The target is a 4a-hydroxytetrahydrobiopterin dehydratase from Streptomycetaceae. The binding site combines a helical surface with the neighbouring N-terminal loop.

Target sequence: MRDRPLDEDAVTQALTTLPGWSRTGDALTAEYRGDRARAVELYASIAALEDSADHHATVEITYNRVGFTLSTHDSGDRITWRDTDLAHRLGETCAAHGFTPRPPARGGTL

Starting binder, a 114-residue nanobody: QVQLVESGGGLVQVGGSLRLSCVVSGSISDLLAMGWYRQAPGKRREMVADIGRYGTASYAGSVKGRFTISRDNAKKTSYLQMNNVKPEDTGVYYCRLYSGDSYWGQGTQVTVSS

Modelled complex:
């Protein structure tokens, strides 16, 4: 039995410890902001982390903003333990590079 | 080699309490999540509870409010506290480790009697 999708209560509980992250449909999403000059080295650290975890986010980099969309494809694009665990580690990696989470935008966010 | 050893199973009266433990040993460093499954005779193995590295827990609907899962990361141990047990909680309880692959224990019998 592969990764089991988390129910709504578990996702809600996980989000209480993930500042800047929210549920968008069947995914976890966040946006971090920092120094544009450090965005490339941040992504290199993210890539290394994702490779070691054998799990990856969709990462969007726009100037000084780094956005994440995280779900588990082999569980039907649902949220699993791999997603909540990686979200914690992505947040730690962002912080180590001076990037901080932005609160989710009201009304227009996926 | 990775070994998962359950303990704490046995006979318990309806409405009573029991605590299961699962210790992970061997050369494994990434304990992503730990869980408990159960299987009654003639039925499929079903999820009971699991818990992620950072403490988020998930429960089957049939055990919510009665069972509590916890973990001690330093001891590589998960615990399942079973309170207010019912006859339908009878079965073999298996520890599961999520670590890239899944690993399973040998199981421990829980029997709820009236």
């Amino acid at each position: 039995m592969r990764d089991r999708p988390l129910d709504e209560d578990a996702v809600t509980q996980a989000l209480t410890t993930l500042p800047g992250w929210s549920r968008t449909g069947d995914a976890l999403t966040a946006e971090y902001r920092g120094d544009r000059a450090r965005a490339v080295e941040l992504y290199a650290s993210i890539a290394a982390l994702e490779d070691s975890a054998d799990h990856h986010a969709t990462v969007e980099i726009t100037y000084n903003r780094v956005g994440f969309t995280l779900s588990t494809h082999d569980s039907g694009d649902r949220i699993t333990w791999r997603d909540t665990d990686l979200a914690h580690r992505l947040g730690e990696t962002c912080a180590a590079h001076g990037f901080t989470p932005r609160p989710p935008a009201r009304g227009g966010t996926l | 080699q990775v070994q998962l050893v359950e303990s704490g199973g046995g006979l318990v009266q309806v409405g009573g309490s029991l605590r299961l433990s699962c210790v992970v040993s061997g050369s494994i460093s990434d304990l992503l999540a730990m869980g408990w499954y159960r299987q009654a005779p003639g039925k499929r193995r079903e999820m009971v509870a699991d818990i992620g590295r950072y403490g988020t827990a998930s429960y089957a609907g049939s055990v919510k409010g009665r069972f509590t899962i916890s973990r001690d990361n330093a001891k590589k141990t998960s615990y399942l506290q079973m309170n207010n047990v019912k006859p339908e909680d009878t079965g073999v309880y298996y520890c599961r480790l999520y670590s890239g692959d899944s690993y399973w224990g040998q199981g421990t019998q829980v029997t709820v009697s009236s």

Numbering is sequential along each chain, with no antibody scheme applied. Every structure and effect on binding here is computed, not measured.

At the start, binder residues L32, A33, D50, T56 and S58 surround target W81. Salt bridges join binder D50, R53 and K64 to target R4, D85 and D7/D9, respectively. Each mutant is built on and compared with the best design so far, called the reference.

## Mutant 1

Problem: Say whether Y54R/S58D/Y59W hurts or helps predicted binding.

Solution: It hurts, so the reference stays. Binder R54 gains salt bridges to target D85 and E92. Binder D58 bridges to target R4 but sits near the like-charged D7, and W59 finds no steady partner. Binder D50 also loses its hydrogen bond to target W81. That loss and the repulsion may outweigh the new bridges.

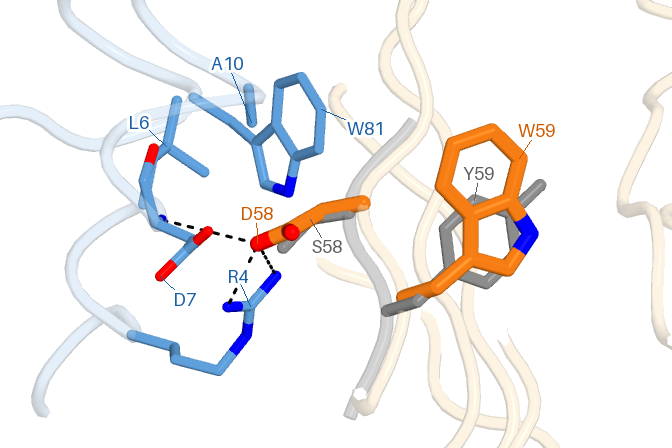
S58D/Y59W near target R4, D7 and W81, with old side chains grey, new ones orange and target residues blue. The close-ups each come from a single predicted structure, whose polar contacts are dashed; the description keeps to bonds found in a majority of the models.

## Mutant 2

Problem: Is L32Y/Y54R/S58A predicted to be harmful or helpful?

Solution: Very harmful, apparently, and it is dropped. In the reference, binder L32 rests on target W81, R82 and D85, binder Y54 on target D85 and H88, and binder S58 hydrogen-bonds to target R4. The mutant cannot be placed reliably, so its contacts offer no explanation.

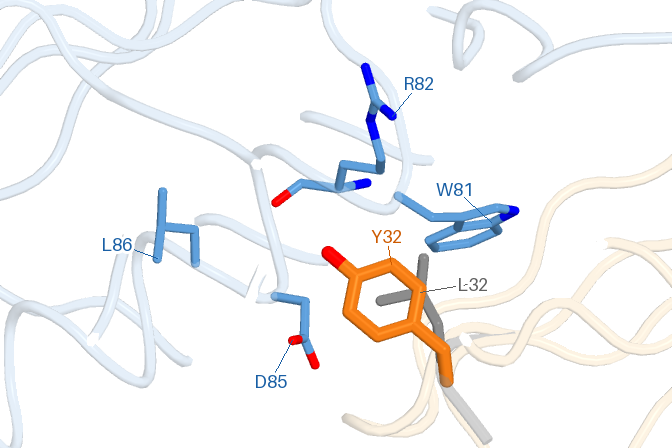
L32Y overlaid on the reference pose, near target W81, R82 and D85.

## Mutant 3

Problem: Say whether D50S/G52P/R96Y raises predicted binding.

Solution: It doesn't; it lowers it sharply, leaving no dependable pose. Serine cannot keep binder D50's salt bridge to target R4, and proline may distort CDR2 beside target W81. Binder R96 only grazes the target's N-terminus in the reference, which stands.

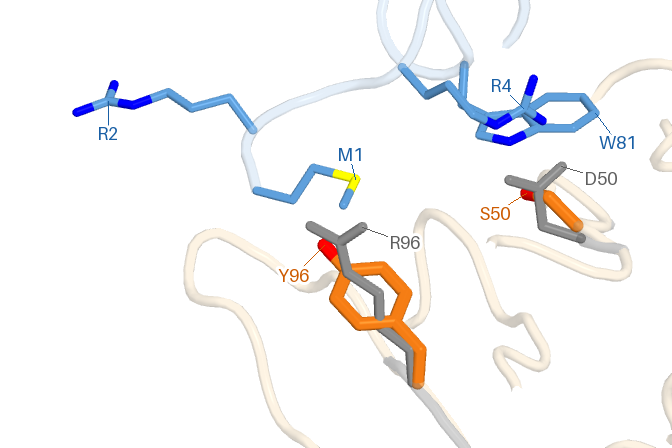
D50S/R96Y overlaid on the reference pose, near target M1, R2, R4 and W81.

## Mutant 4

Problem: Does A33I/T56I/S58G favour modelled binding or disfavour it?

Solution: It strongly disfavours it and is discarded. All three original binder residues lie against target W81. The isoleucines may crowd that ring, while glycine removes the hydroxyl that bonds to target R4, but the mutant's placement is too uncertain to confirm this.

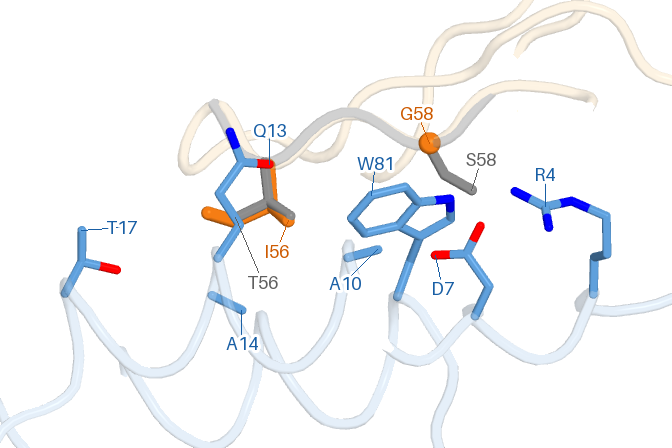
T56I/S58G overlaid on the reference pose, near target R4, A10, Q13 and W81.

## Mutant 5

Problem: Say whether D50V/Y54R/R96K is expected to hurt or help binding.

Solution: It hurts badly, with no settled pose, and the reference remains. R96K keeps the charge at a marginal contact. Likelier causes are removing binder D50's attraction to target R4 and taking binder Y54's ring off target D85 and H88.

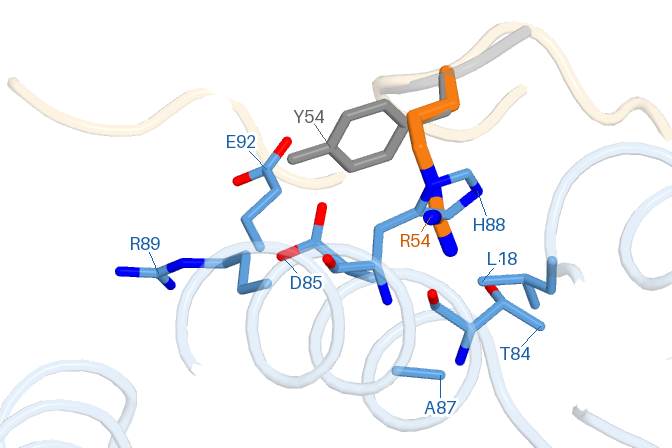
Y54R overlaid on the reference pose, near target D85, H88 and E92.

## Mutant 6

Problem: Is I51K/T56F/R96P harmful or helpful to predicted binding?

Solution: Severely harmful, apparently, so nothing is kept. Binder T56 nestles among target A10, Q13, A14 and W81, where phenylalanine may not fit. Binder I51 and R96 hardly reach the target, though lysine and proline could disturb the nanobody's fold. No trustworthy pose separates these possibilities.

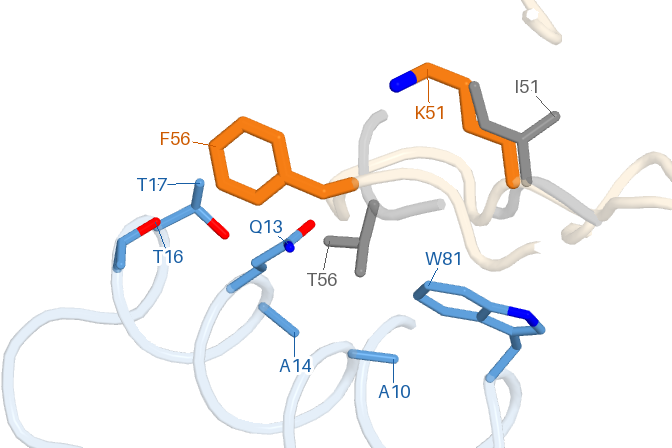
I51K/T56F near target A10, Q13, A14 and W81.

## Mutant 7

Problem: Say whether L32R/T56V/A57T raises computed binding.

Solution: It doesn't; it lowers it greatly, and the reference holds. Arginine puts a charge where binder L32 meets target W81 and R82, and valine removes binder T56's hydroxyl. Binder A57 bonds to target Q13 through the backbone, which threonine could also do. With the pose unresolved, the cause stays open.

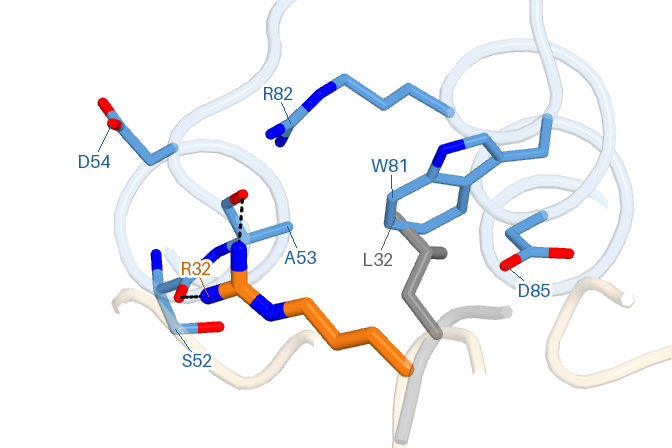
L32R near target D54, W81, R82 and D85.

## Mutant 8

Problem: Does L32F/T56N/S58R favour predicted binding or disfavour it?

Solution: It disfavours it heavily and is set aside. Three binder contacts with target W81 change together, and no convincing pose emerges. Arginine in place of binder S58 might also repel target R4, the serine's hydrogen-bond partner.

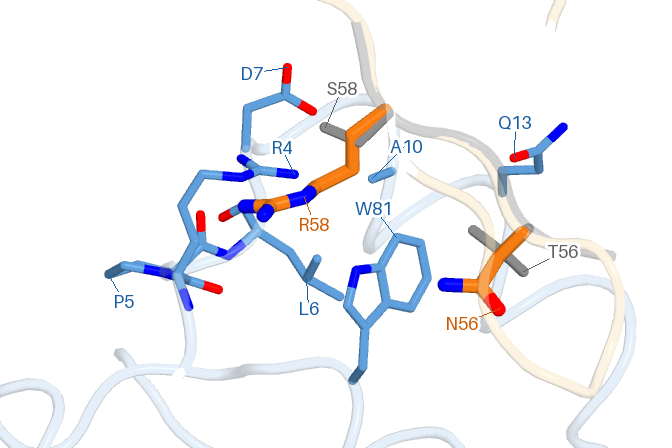
T56N/S58R overlaid on the reference pose, near target R4, Q13 and W81.

## Mutant 9

Problem: Say whether L32D/Y54S/S58T hurts or helps modelled binding.

Solution: It hurts a great deal, leaving the reference in place. Aspartate at binder position 32 could repel target D85, and Y54S removes the ring lying on target H88. S58T keeps a hydroxyl and looks milder, though the new contacts cannot be determined.

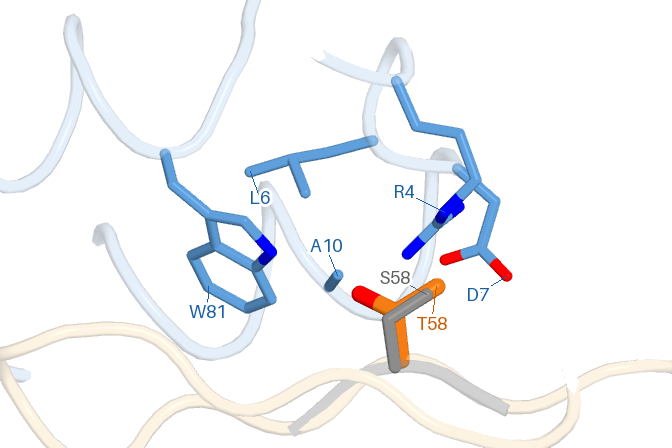
S58T overlaid on the reference pose, near target R4, D7 and W81.

## Mutant 10

Problem: Is L32I/A33D/Y54R expected to be harmful or helpful?

Solution: Very harmful, apparently, and it is rejected without a clear pose. Binder A33 sits against target W81, where burying an aspartate would probably be costly. The reshaped side chain at binder position 32 and the missing ring at 54 may contribute.

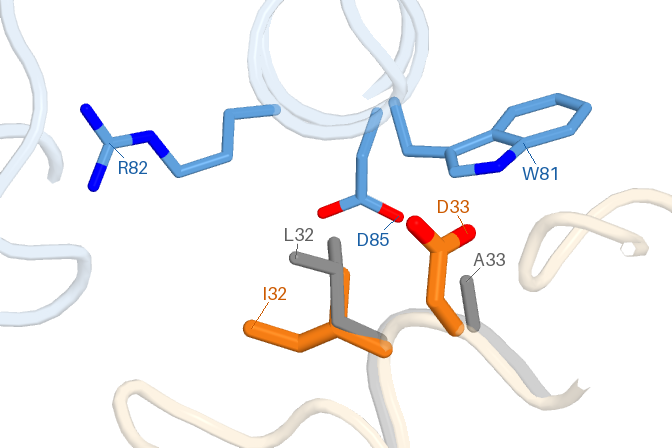
L32I/A33D overlaid on the reference pose, near target W81, R82 and D85.

## Mutant 11

Problem: Say whether L31Y/A57T/G100R raises predicted binding.

Solution: It does, and this mutant becomes the reference. Where binder G100 has no steady contact, R100 reaches from CDR3 to form a salt bridge with target D54 and a backbone hydrogen bond with target R82. Binder T57 keeps the backbone bond to target Q13 and adds another hydrogen bond to it, while binder Y98 settles onto target W81. Binder Y31, like the leucine, has no lasting partner, so the gain plausibly comes from the other two mutations.

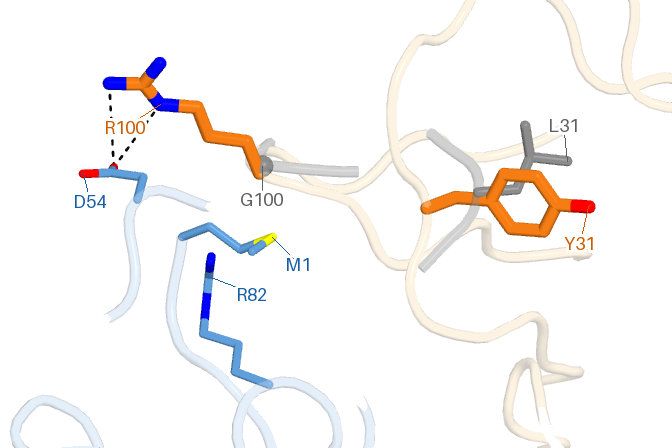
L31Y/G100R with target M1, D54 and R82.

## Mutant 12

Problem: Does L32V/A33M/R53S favour computed binding or disfavour it?

Solution: It strongly disfavours it, so mutant 11 remains the reference. Valine shortens one binder contact with target W81, methionine may overfill another, and serine gives up binder R53's salt bridge to target D85. There is no reliable pose to show which matters.

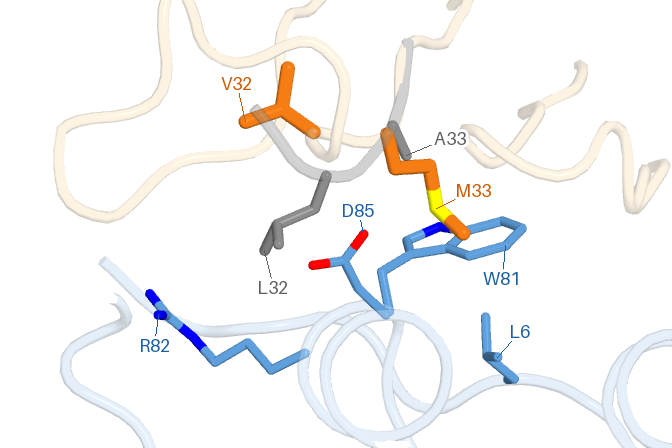
L32V/A33M overlaid on the reference pose, near target W81, R82 and D85.

## Mutant 13

Problem: Say whether G52I/Y54Q/Y98F hurts or helps predicted binding.

Solution: It hurts severely and is not kept. Binder G52 skims target W81, perhaps leaving no room for isoleucine. Glutamine removes the aromatic surface against target D85 and H88, whereas Y98F loses only a hydroxyl. The mutant's own contacts are uncertain.

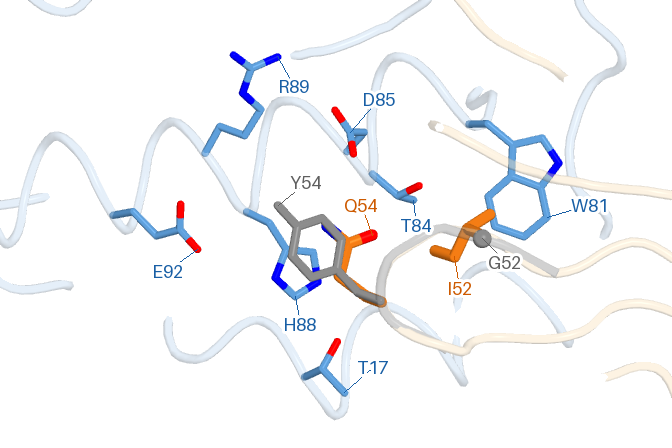
G52I/Y54Q overlaid on the reference pose, near target W81, D85 and H88.

## Mutant 14

Problem: Is A33G/R53Y/S58A predicted to be harmful or helpful?

Solution: Helpful, apparently, and it becomes the reference. The binder shifts, with G33 only brushing target W81 and binder A58 lightly touching target R4 and L6. R53Y trades a salt bridge to target D85 for a backbone hydrogen bond and removes a positive charge near target R89. Binder Y31 now rests on that arginine, and binder Y54 gains a backbone bond to target D85.

In exchange, binder L32 leaves target R82 and D85, and binder D50 loses its bridge to target R4 while nearing the like-charged D3. Smaller side chains and relief from target R89's charge may permit a better overall fit, but no single mutation can take the credit.

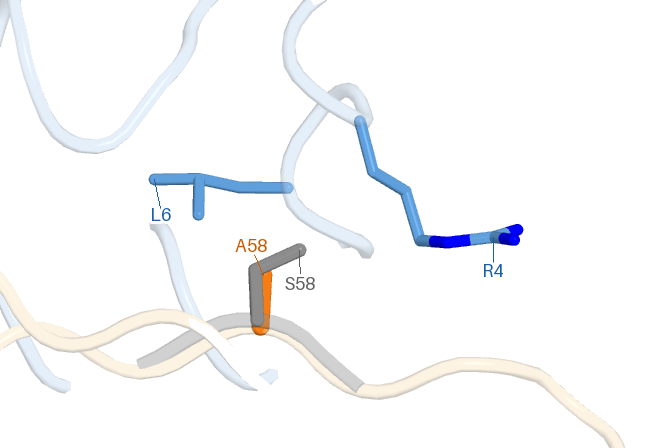
S58A near target R4 and L6, with the previous binder overlaid on the new pose.

## Mutant 15

Problem: Say whether Y31W/Y54W/Y98Q raises modelled binding.

Solution: It doesn't; it lowers it steeply, and mutant 14 stays the reference. Binder W31 and Q98 still meet target R89 and W81, respectively. Binder W54 retains packing against target D85, H88 and R89 but loses the tyrosine's contact and hydrogen bond with target E92. Binder R96 also approaches the like-charged target R82. These changes, with the loss of a ring at position 98, may explain the drop.

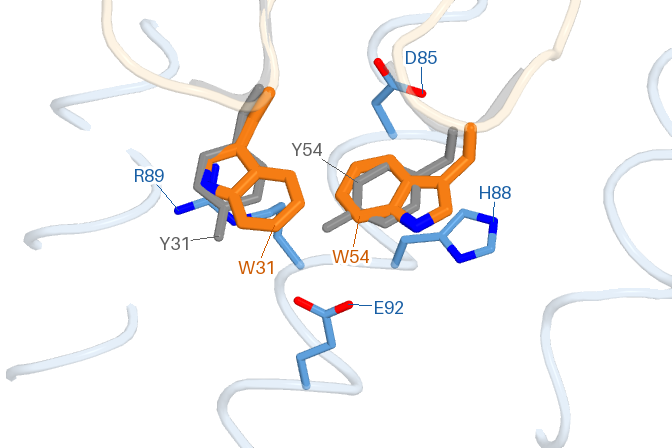
Y31W/Y54W near target D85, H88, R89 and E92.

## Mutant 16

Problem: Does G52H/Y98M/R100N favour predicted binding or disfavour it?

Solution: It greatly disfavours it and is dropped, with no credible pose. Histidine may crowd target W81 and D85, which binder G52 just skims, and methionine replaces binder Y98's ring against that tryptophan. Binder R100 now scarcely reaches target D51 and D54, so its loss is a less obvious cause.

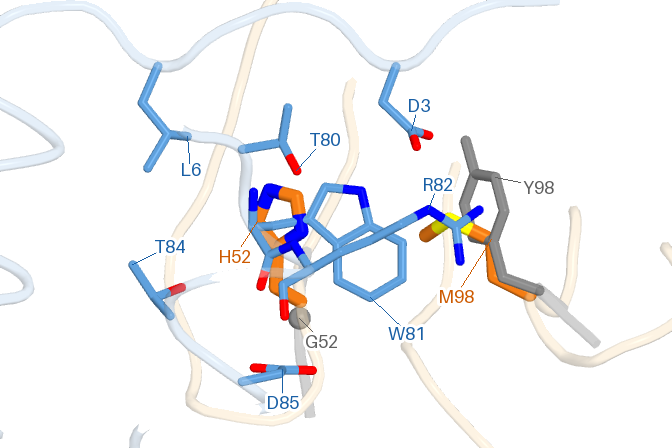
G52H/Y98M overlaid on the reference pose, near target W81, R82 and D85.

## What the target wants

The best design is mutant 14, which carries L31Y/A33G/R53Y/A57T/S58A/G100R. It is predicted to bind far better than the start, with a confidently modelled interface.

Final sequence: QVQLVESGGGLVQVGGSLRLSCVVSGSISDYLGMGWYRQAPGKRREMVADIGYYGTTAYAGSVKGRFTISRDNAKKTSYLQMNNVKPEDTGVYYCRLYSRDSYWGQGTQVTVSS

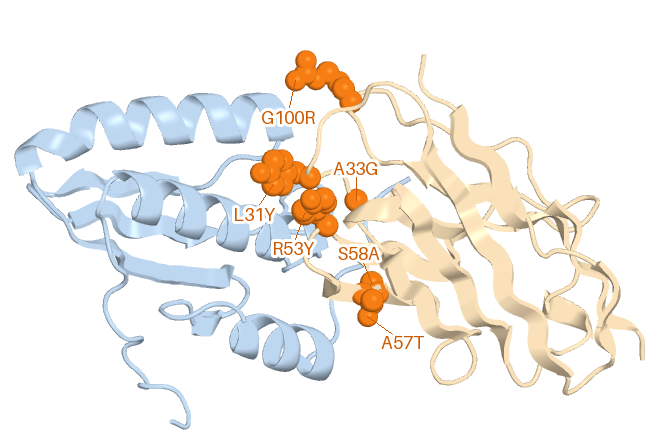
The final complex, with the target pale blue, the binder pale orange and side chains that differ from the start as orange spheres.

The predictions favour a binder that encloses target W81 with D50, T56 and aromatic Y98, while keeping positions 33, 52 and 58 small. Threonine suits binder position 56, where it also packs against target L6 and hydrogen-bonds to target T84. Tyrosines suit the rest of that helix: binder Y54 spans target D85, H88, R89 and E92 and hydrogen-bonds to the last, binder Y53 makes a backbone bond to target D85, and binder Y31 covers target R89. Binder Y37, R45, M47 and Y59 hold the target's N-terminal loop, with a positive K64 pairing with target D7.

The predictions argue against bulk or charge at binder positions 33 and 52, and against replacing L32, D50, Y54, T56 or Y98. Extra salt bridges alone do not ensure better predicted binding. Because every mutant changes three positions together, each of these single-position preferences remains an inference.